# Reading a binder's grip on TusD, one edit at a time

## The starting design and how it sits

The target is TusD, a subunit of a sulfurtransferase complex, here from a gammaproteobacterium. In bacteria, this complex helps relay sulfur for the modification of transfer RNA. The binder is a 74-residue miniprotein built from helices, with a loop and tail at its C-terminal end.

Target sequence: MTTFVCINNLSDFSNDLESPKIFVKERLSGEKISGLFFYSNAVNEFLNEARLTEWLEYSLSEEIPVYACRNSLIKRNISEKINPLINVVGLGQLIEGVLNNNKTIVIGSL

Starting binder: MSEKEKKEKLKEEKVRAYREMLKEALELSKDDPEARAFAEELLSAPPDELFAKMKQILADIKSGKKDDDLPFKV

Folding the sequences together gives this model.
């Protein structure tokens, strides 16, 4: 059983955001995660170099791809080339993630 | 639960997840009439129709018939 995780805002989880690994352990415990799809305000995580490094280290250690919504990056003037390990994607990957997984979890409050 | 019932339940869960994201996207796109109309059309569809539309949208993107950009202000 696999879970696709869509993240739109992490500001409400500031107490749990000491590291991405701790955040996942506390909020997504028991889930077999197939991918992390960052969109909306959550793409601001990529502007903090230390934070981005932690997300990508988590991604590599767990073999979980990191996706970023192209339109969300453009709206916030964040380069699509900020890091080659980020998979810049759009609506197709979002729908494919929902269709190809047993569960989709949405994190954040829009 | 039969295999048919398991497939139907899985389809319903996928549709529910997509509806939740559409509702959030609609709130973010109130000032974009085209994006709002897109989200409202999908949210008005019965579950079976929405599931079929999700597959059709993906197929259209893969064939180049539709742009891969999210139509929402996200």
């Amino acid at each position: 059983m696999t879970t696709f995780v869509c993240i739109n805002n992490l500001s409400d989880f500031s107490n749990d955001l000491e590291s991405p690994k701790i955040f996942v352990k506390e909020r997504l415990s028991g889930e077999k995660i197939s991918g992390l799809f960052f969109y909306s305000n959550a793409v601001n995580e990529f502007l903090n170099e230390a934070r981005l490094t932690e997300w990508l280290e988590y991604s590599l250690s767990e073999e979980i791809p990191v996706y970023a919504c192209r339109n969300s990056l453009i709206k916030r003037n964040i380069s699509e080339k900020i890091n080659p390990l980020i998979n810049v994607v759009g609506l197709g990957q979002l729908i494919e993630g929902v269709l190809n997984n047993n569960k989709t979890i949405v994190i954040g409050s829009l | 639960m039969s295999e048919k019932e398991k497939k139907e339940k899985l389809k319903e869960e996928k549709v529910r997840a997509y509806r939740e994201m559409l509702k959030e996207a609609l709130e973010l796109s109130k000032d974009d009439p085209e994006a709002r109309a897109f989200a409202e059309e999908l949210l008005s569809a019965p579950p079976d129709e929405l599931f079929a539309k999700m597959k059709q949208i993906l197929a259209d993107i893969k064939s180049g018939k539709k742009d891969d950009d999210l139509p929402f202000k996200v």

No lab measurement stands behind what follows: the structures are computed, and each effect is called from a structure prediction model's own score of the interface.

In the starting model, two helices do much of the touching. On helix 1, the binder's Tyr18 rests against the target's Ile95, and Met21 sits among Cys6, Leu94 and Val106. Nearby, Glu24 hydrogen-bonds to the target's Asn8 and Tyr39. On helix 3, the binder's Phe51, Met54, Ile57, Leu58 and Ile61 cover a greasy stretch of the target running from Leu91 to Leu99, while Lys62 forms a salt bridge with Glu96. Beyond that helix, Asp68 bonds to the target's backbone around Leu91, and Val74 reaches Ser40 in the tail.

Each mutant below is compared with the baseline, meaning the best design so far. An edit is carried forward only if its mutant becomes the new baseline.

## The first helix and the C-terminal tail

Problem: Position 10 is near the start of the binder's helix 1. L10Q replaces a greasy leucine with a polar, uncharged glutamine. Rank L10Q against the baseline: which binds the target more strongly?

Solution: Neither; the two are predicted to be equivalent, and the baseline stays. Leu10 packs against the target's Asn102, while Gln10 hardly reaches it. That single contact with a polar residue is probably worth little to the leucine.

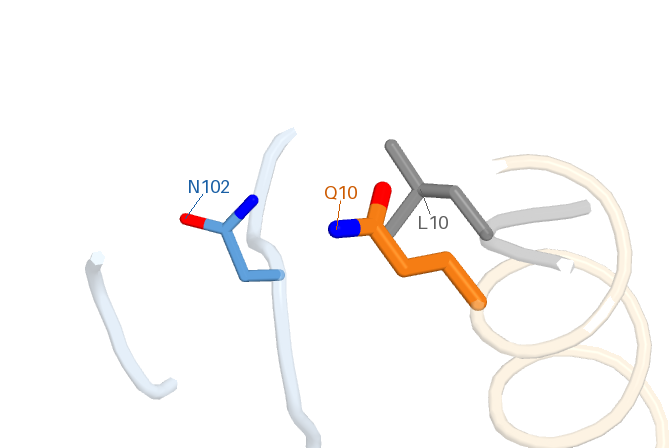
Close-up of L10Q, with the old side chain in gray, the new one in orange and the target's Asn102 in blue. The close-ups each come from a single predicted structure, whose polar contacts are dashed; some don't hold up in repeat predictions, and the text doesn't count them.

Problem: One turn further along helix 1, K14N swaps a long, charged lysine for a short, neutral asparagine. Does the K14N variant lose affinity for the target?

Solution: No, affinity is predicted to be preserved, and the baseline is unchanged. Lys14 lies along the target's Val98 and Leu99, and its side chain hydrogen-bonds to the backbone of Leu99. Asn14 bonds instead to the backbone of Asn101 and Lys103 and packs on Asn102. Elsewhere, the binder's Tyr18 loses Ile95 and Ile61 loses Gly92. The new polar contacts may offset what is given up.

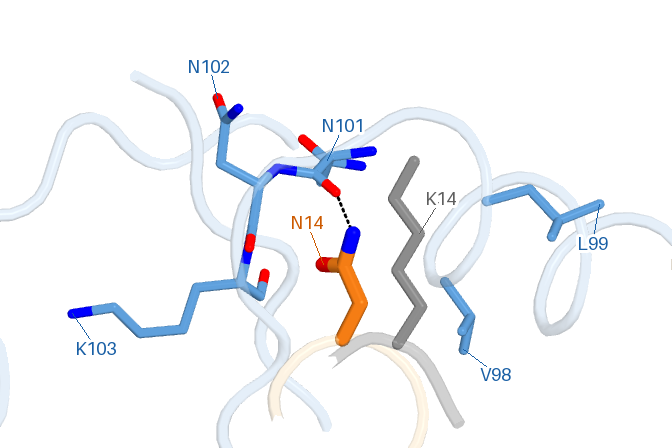
Close-up of K14N beside the target's Val98, Leu99, Asn101, Asn102 and Lys103.

Problem: This mutant carries two edits. A17N puts a larger, polar side chain on helix 1, and K73W puts a broad aromatic in the C-terminal tail. Does the pair A17N and K73W make the binder–target association less stable?

Solution: No, stability is predicted to be about the same, so neither edit is kept. Position 17 touches the target's Thr104 before and after. Lys73 has only a faint contact with Lys75, whereas Trp73 covers Tyr39 and Leu94 and hydrogen-bonds to Ser72 through its own backbone. The contacts don't explain why this added aromatic surface brings no predicted gain, and the pair cannot be split into separate effects.

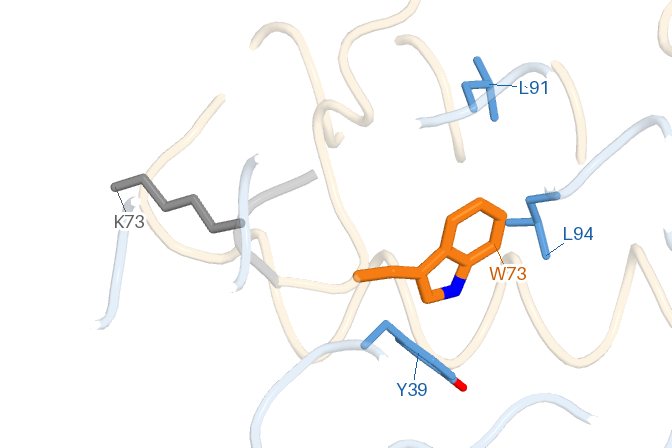
Close-up of K73W beside the target's Tyr39, Leu91 and Leu94, with the old binder laid onto the new pose.

## Helix 3, helix 1 and the loop

Problem: Ile61 sits toward the end of the binder's helix 3. I61Y trades it for a much larger aromatic that carries a hydroxyl. Before I put I61Y on the order sheet, tell me: does it hurt binding to the target?

Solution: Yes, binding is predicted to suffer, and the baseline stays. Ile61 packs on the target's Leu91 and Gly92, but Tyr61 keeps only Gly92. Its neighbors lose ground too: Ile57 no longer packs on Ile95, and Leu58 loses both Gly92 and Ile95, though Met54 gains Ile95. Tyrosine is probably too bulky for this spot.

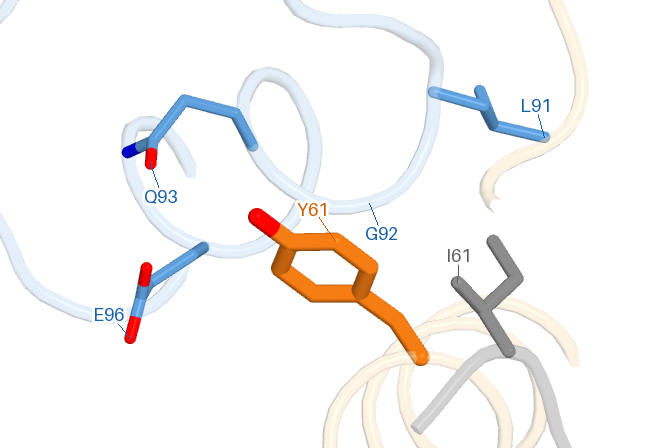
Close-up of I61Y beside the target's Leu91, Gly92, Gln93 and Glu96.

Problem: Two edits arrive together on helix 1. L10E places a negative charge at position 10, and K23R exchanges one positive side chain for another. Rank L10E plus K23R against the baseline: which binds the target more strongly?

Solution: The variant is predicted to be the stronger binder, and with both edits it becomes the new baseline. The contacts don't say why. Glu10 only grazes the target's Asn102, which Leu10 had packed against, and position 23 has no steady target contact in either version. The gain belongs to the pair, since neither edit is tested alone.

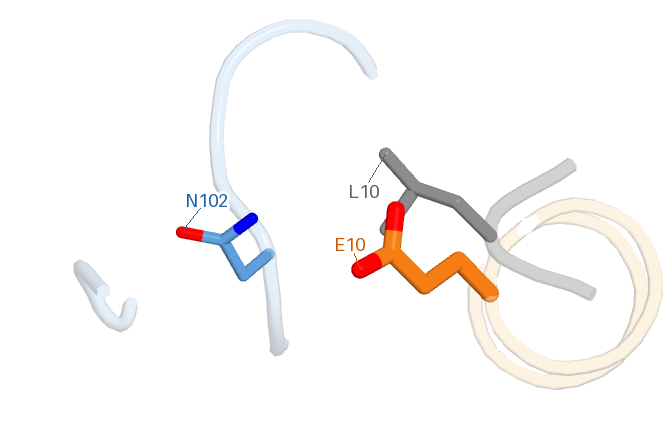
Close-up of L10E beside the target's Asn102.

Problem: Another double mutant. L28E adds a negative charge near the end of helix 1, and D68V replaces a charged aspartate in the loop after helix 3 with greasy valine. Does the variant with L28E and D68V lose affinity for the target?

Solution: Yes, a large loss of affinity is predicted, and the baseline stays. Glu28 actually gains partners: a hydrogen bond to the target's Ser40, a salt bridge with Arg76 and a bond from its own backbone to Lys75. Asp68 is another story. Its side chain bonds to the backbone of the target's Gly90, Leu91 and Gly92, and its backbone pairs with that of Leu91. Val68 merely brushes Leu91. Valine's side chain cannot hydrogen-bond, so D68V is the likelier culprit, though the pair leaves that unproven.

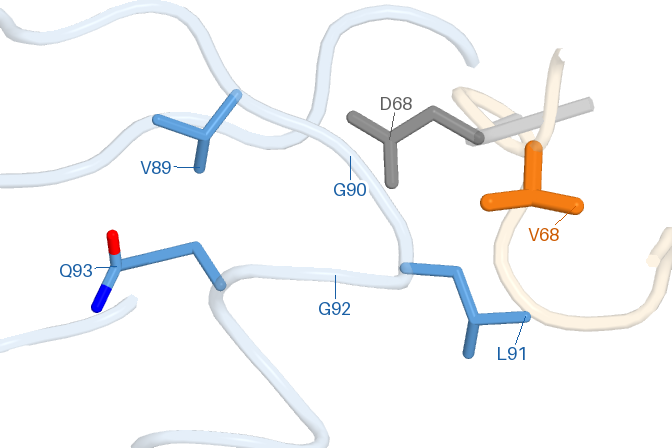
Close-up of D68V beside the target's Val89, Gly90, Leu91, Gly92 and Gln93.

Problem: Val74 is the binder's last residue. V74T keeps roughly the same size but swaps a greasy group for a hydroxyl. Does V74T make the binder–target association less stable?

Solution: Yes, the association is predicted to become less stable, and the edit is dropped. Val74 packs on the target's Ser40 and hydrogen-bonds to Arg76 through its backbone. Thr74 keeps the backbone bond but loses Ser40. Since size hardly changes, the lost greasy character is the likely reason.

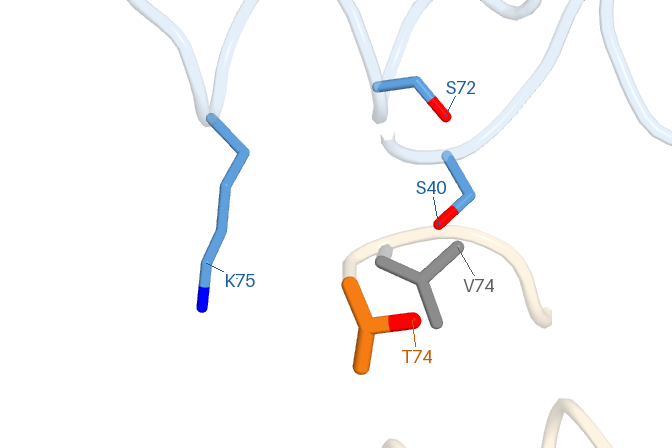
Close-up of V74T beside the target's Ser40, Ser72 and Lys75.

## The ring on helix 1, the tail and mid-helix 3

Problem: Tyr18 is an aromatic in the middle of the binder's helix 1. Y18K replaces the ring with a flexible, positively charged chain. Before I put Y18K on the order sheet, tell me: does it hurt binding to the target?

Solution: Yes, binding is predicted to suffer, and the baseline keeps its tyrosine. Tyr18 packs on the target's Ile95. Lys18 leaves it for Val98 and hydrogen-bonds to the backbone of Val98 and Asn101. The whole pose shifts, and Lys14 loses its hold on Leu99. A charged chain is probably a poor substitute for a ring against greasy Ile95, even with new hydrogen bonds.

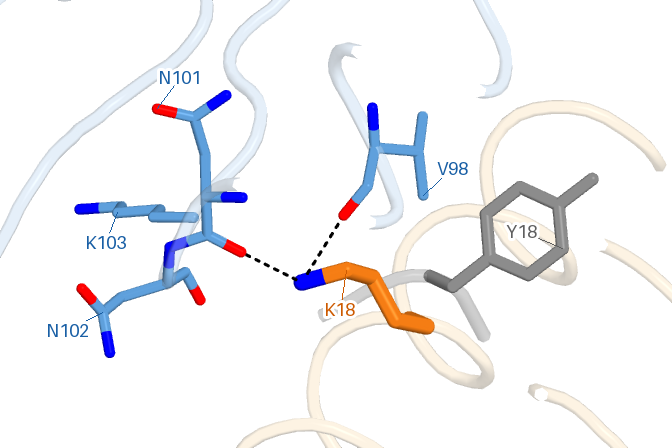
Close-up of Y18K beside the target's Val98, Asn101, Asn102 and Lys103, with the old binder laid onto the new pose.

Problem: Back at the tail, V74A keeps the side chain nonpolar but trims it to a single carbon. Rank V74A against the baseline: which binds the target more strongly?

Solution: The baseline is predicted to bind more strongly, so it stays. As with threonine, the backbone hydrogen bond to the target's Arg76 survives and the packing on Ser40 goes. Alanine offers less greasy surface than valine, which fits both results at this position.

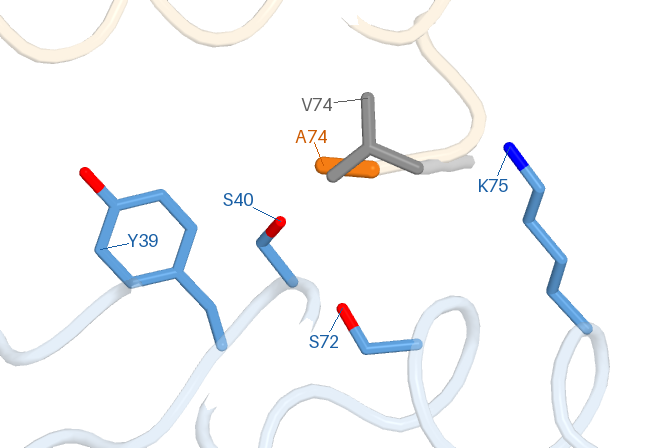
Close-up of V74A beside the target's Tyr39, Ser40, Ser72 and Lys75.

Problem: Ile57 is in the middle of helix 3. I57V removes just one carbon and leaves the side chain greasy. Does the I57V variant lose affinity for the target?

Solution: Yes, affinity is predicted to be lost, and the baseline stands. Both side chains pack on the target's Ile95. The visible changes are in the loop, where the binder's Phe72 lets go of Leu91 and Leu94 while Leu70 picks up Cys69, Leu91 and a backbone hydrogen bond to Asn71. The shorter valine may simply fill the space less well.

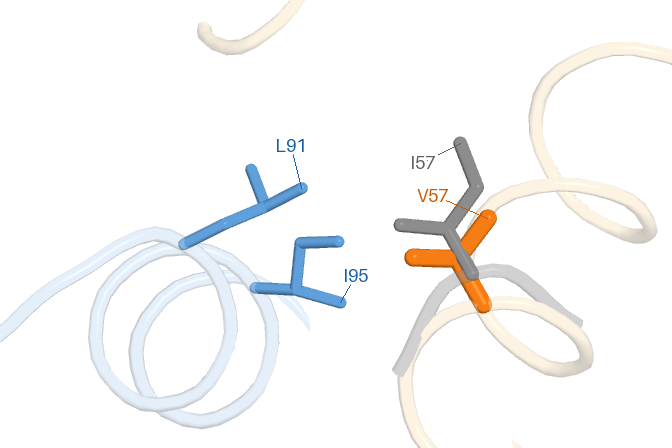
Close-up of I57V beside the target's Leu91 and Ile95.

## The Glu24 corner and its partners

Problem: Here E24Q removes the negative charge from a helix 1 side chain while keeping its size, and M54A cuts a long, greasy helix 3 side chain down to a stub. Does the combination of E24Q and M54A make the binder–target association less stable?

Solution: Yes, a less stable association is predicted, and neither edit is kept. Glu24 hydrogen-bonds to the target's Asn8 and Tyr39. Gln24 keeps Asn8, loses Tyr39, and adds a bond to the backbone of Gly108. Met54 packs on Val98 and Leu99, while Ala54 only skims Leu99 and Ile95. The lost greasy surface at 54 could account for the drop, but the two edits are not separated.

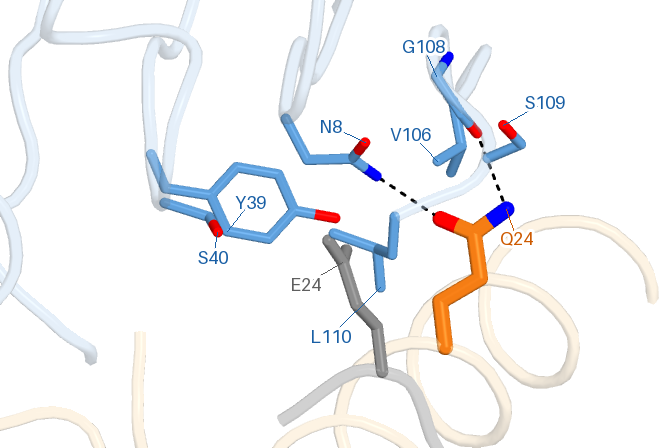
Close-up of E24Q beside the target's Asn8, Tyr39, Ser40, Val106, Gly108, Ser109 and Leu110.

Problem: I61L reshapes a greasy side chain on helix 3 without changing its size, and L70V shortens another in the loop. Before I put I61L with L70V on the order sheet, tell me: does it hurt binding to the target?

Solution: Yes, the pair is predicted to weaken binding, and the baseline remains. Leu61 keeps the target's Leu91 but gives up Gly92, the reverse of what Tyr61 does. Position 70 has only light contact to begin with, near Asn71 and Leu91, and valine keeps just the first. Isoleucine's shape may suit position 61 best, though L70V could share the blame.

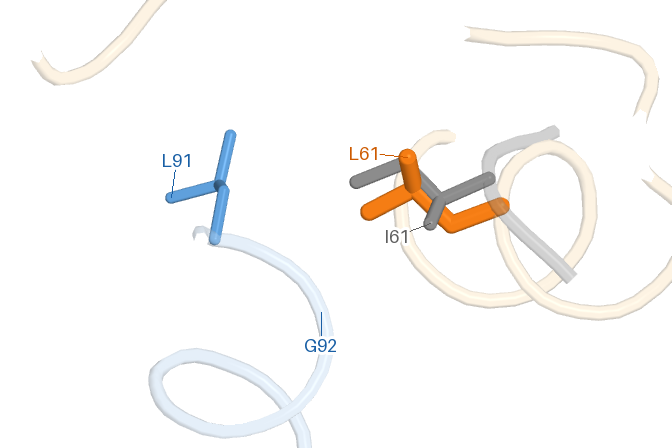
Close-up of I61L beside the target's Leu91 and Gly92.

Problem: E24Q returns with a different partner, D69P, which puts a rigid proline in the loop after helix 3. Rank E24Q plus D69P against the baseline: which binds the target more strongly?

Solution: The baseline is predicted to be stronger, and both edits are dropped. This time Gln24 keeps its hydrogen bonds to the target's Asn8 and Tyr39. In the loop, Asp69 loses its backbone bond to Asn71, and Pro69 packs on Leu91 instead. Next door, Asp68 loses its backbone pairing with Leu91. The loop looks like the weaker point here, but no mutant tests either edit alone.

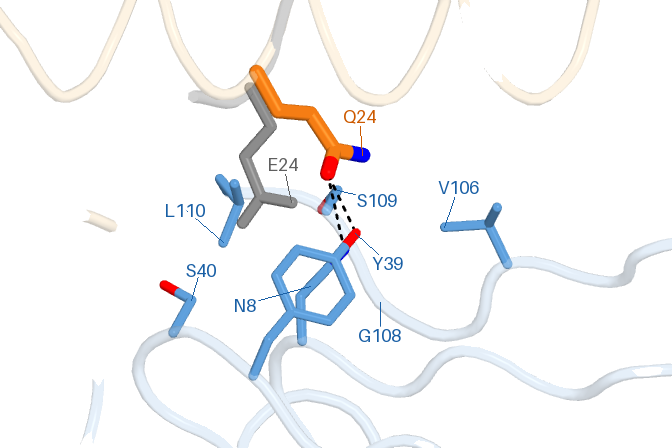
Close-up of E24Q in the mutant that also carries D69P, beside the target's Asn8, Tyr39, Ser40, Val106, Gly108, Ser109 and Leu110.

## Along helix 1 and across to helix 3

Problem: Met21 faces the target from the middle of helix 1. M21L exchanges a long, greasy side chain for a more compact one. Does the M21L variant lose affinity for the target?

Solution: No, it is predicted to gain affinity, and M21L joins the baseline. Leu21 still packs on the target's Cys6, Leu94 and Val106, giving up only Tyr39. The contact list alone doesn't explain a gain; perhaps the compact leucine simply suits this greasy patch better.

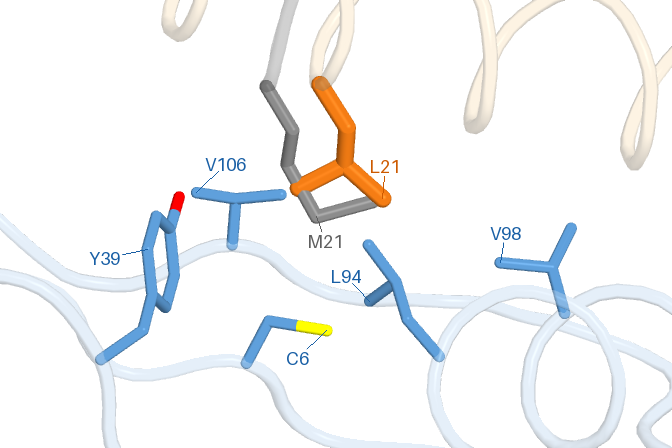
Close-up of M21L beside the target's Cys6, Tyr39, Leu94, Val98 and Val106.

Problem: Lys6 lies near the binder's N-terminal end. K6R keeps the positive charge and changes the group that carries it. Does K6R make the binder–target association less stable?

Solution: No, stability is predicted to be about the same, so the baseline stays as it is. Neither side chain has a steady contact with the target, and the charge is unchanged, so a neutral result is unsurprising.

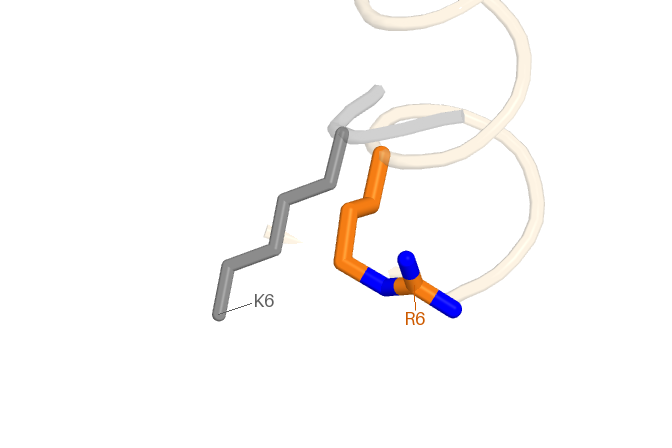
Close-up of K6R, where no target residue is close enough to be drawn.

Problem: Position 18 comes up again. Y18F keeps the aromatic ring and removes only its hydroxyl. Before I put Y18F on the order sheet, tell me: does it hurt binding to the target?

Solution: No, it is actually predicted to help, and Y18F enters the baseline. Phe18 packs on the target's Ile95 just as Tyr18 does. The tyrosine has no hydrogen bond to the target in the model, so losing the hydroxyl gives up no visible partner and leaves a greasier ring against a greasy residue. That also fits the poor showing of lysine here.

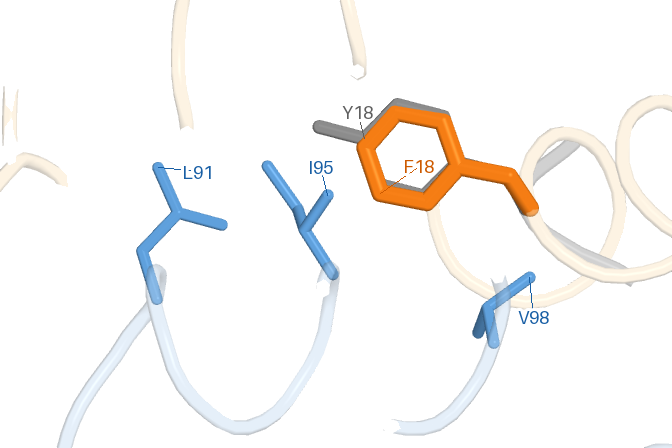
Close-up of Y18F beside the target's Leu91, Ile95 and Val98.

Problem: Leu58 sits on helix 3, one turn before Lys62. L58E replaces it with a negatively charged side chain. Rank L58E against the baseline: which binds the target more strongly?

Solution: The baseline is predicted to bind more strongly, and it keeps its leucine. Leu58 packs on the target's Gly92, Ile95 and Glu96. Glu58 retains only Glu96, a residue of the same charge, and the binder's Lys62 loses its salt bridge with that residue. Repulsion between like charges is the likely problem.

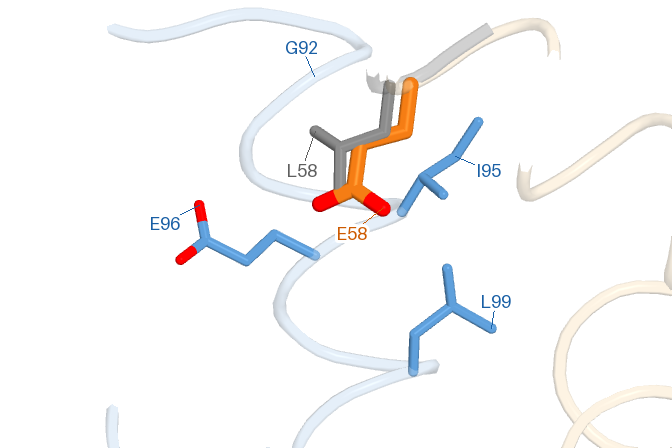
Close-up of L58E beside the target's Gly92, Ile95, Glu96 and Leu99.

## The final design and what this target wants

The best design overall is the baseline after Y18F. It carries L10E, K23R, M21L and Y18F, and is predicted to bind far more strongly than the starting design.

Final binder: MSEKEKKEKEKEEKVRAFRELLREALELSKDDPEARAFAEELLSAPPDELFAKMKQILADIKSGKKDDDLPFKV

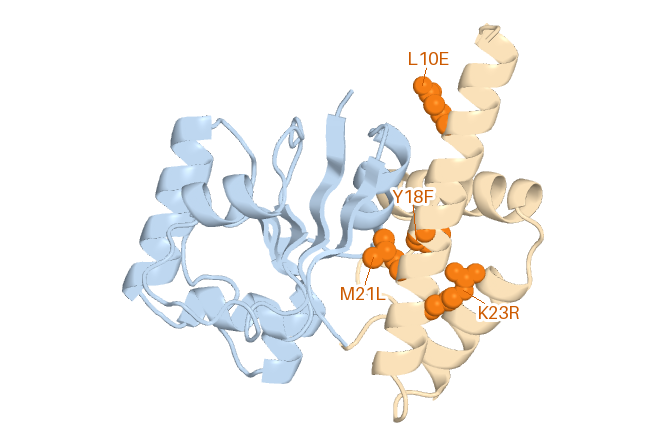
The whole final complex, with the target in pale blue, the binder in pale orange and the side chains that differ from the start as orange spheres.

The predictions favor a greasy core that fits closely. On helix 1, position 18 wants an aromatic ring without a hydroxyl, set against the target's Ile95, and position 21 wants a compact leucine among Cys6, Leu94 and Val106. On helix 3, isoleucine is favored at 57, where even valine falls short, and leucine at 58. Isoleucine also looks best at 61, where tyrosine does worse alone and leucine does worse alongside a second edit. In the tail, valine at 74 is preferred to threonine or alanine.

Charge matters in a few places. Lys62 pairs with the target's Glu96, so a negative side chain beside it is best avoided. Asp68 appears valuable for its hydrogen bonds to the target's backbone from Gly90 to Gly92, and Glu24 and Met54 seem worth keeping, but edits at these three positions were only tried in combination.

Other sites are more forgiving. Position 6 accepts either positive side chain, and position 14 accepts asparagine in place of lysine. Position 10 tolerates glutamine, while glutamate there is favored only together with arginine at 23. Above all, new contacts are no guarantee: lysine at 18 gains hydrogen bonds and is still predicted to bind less well.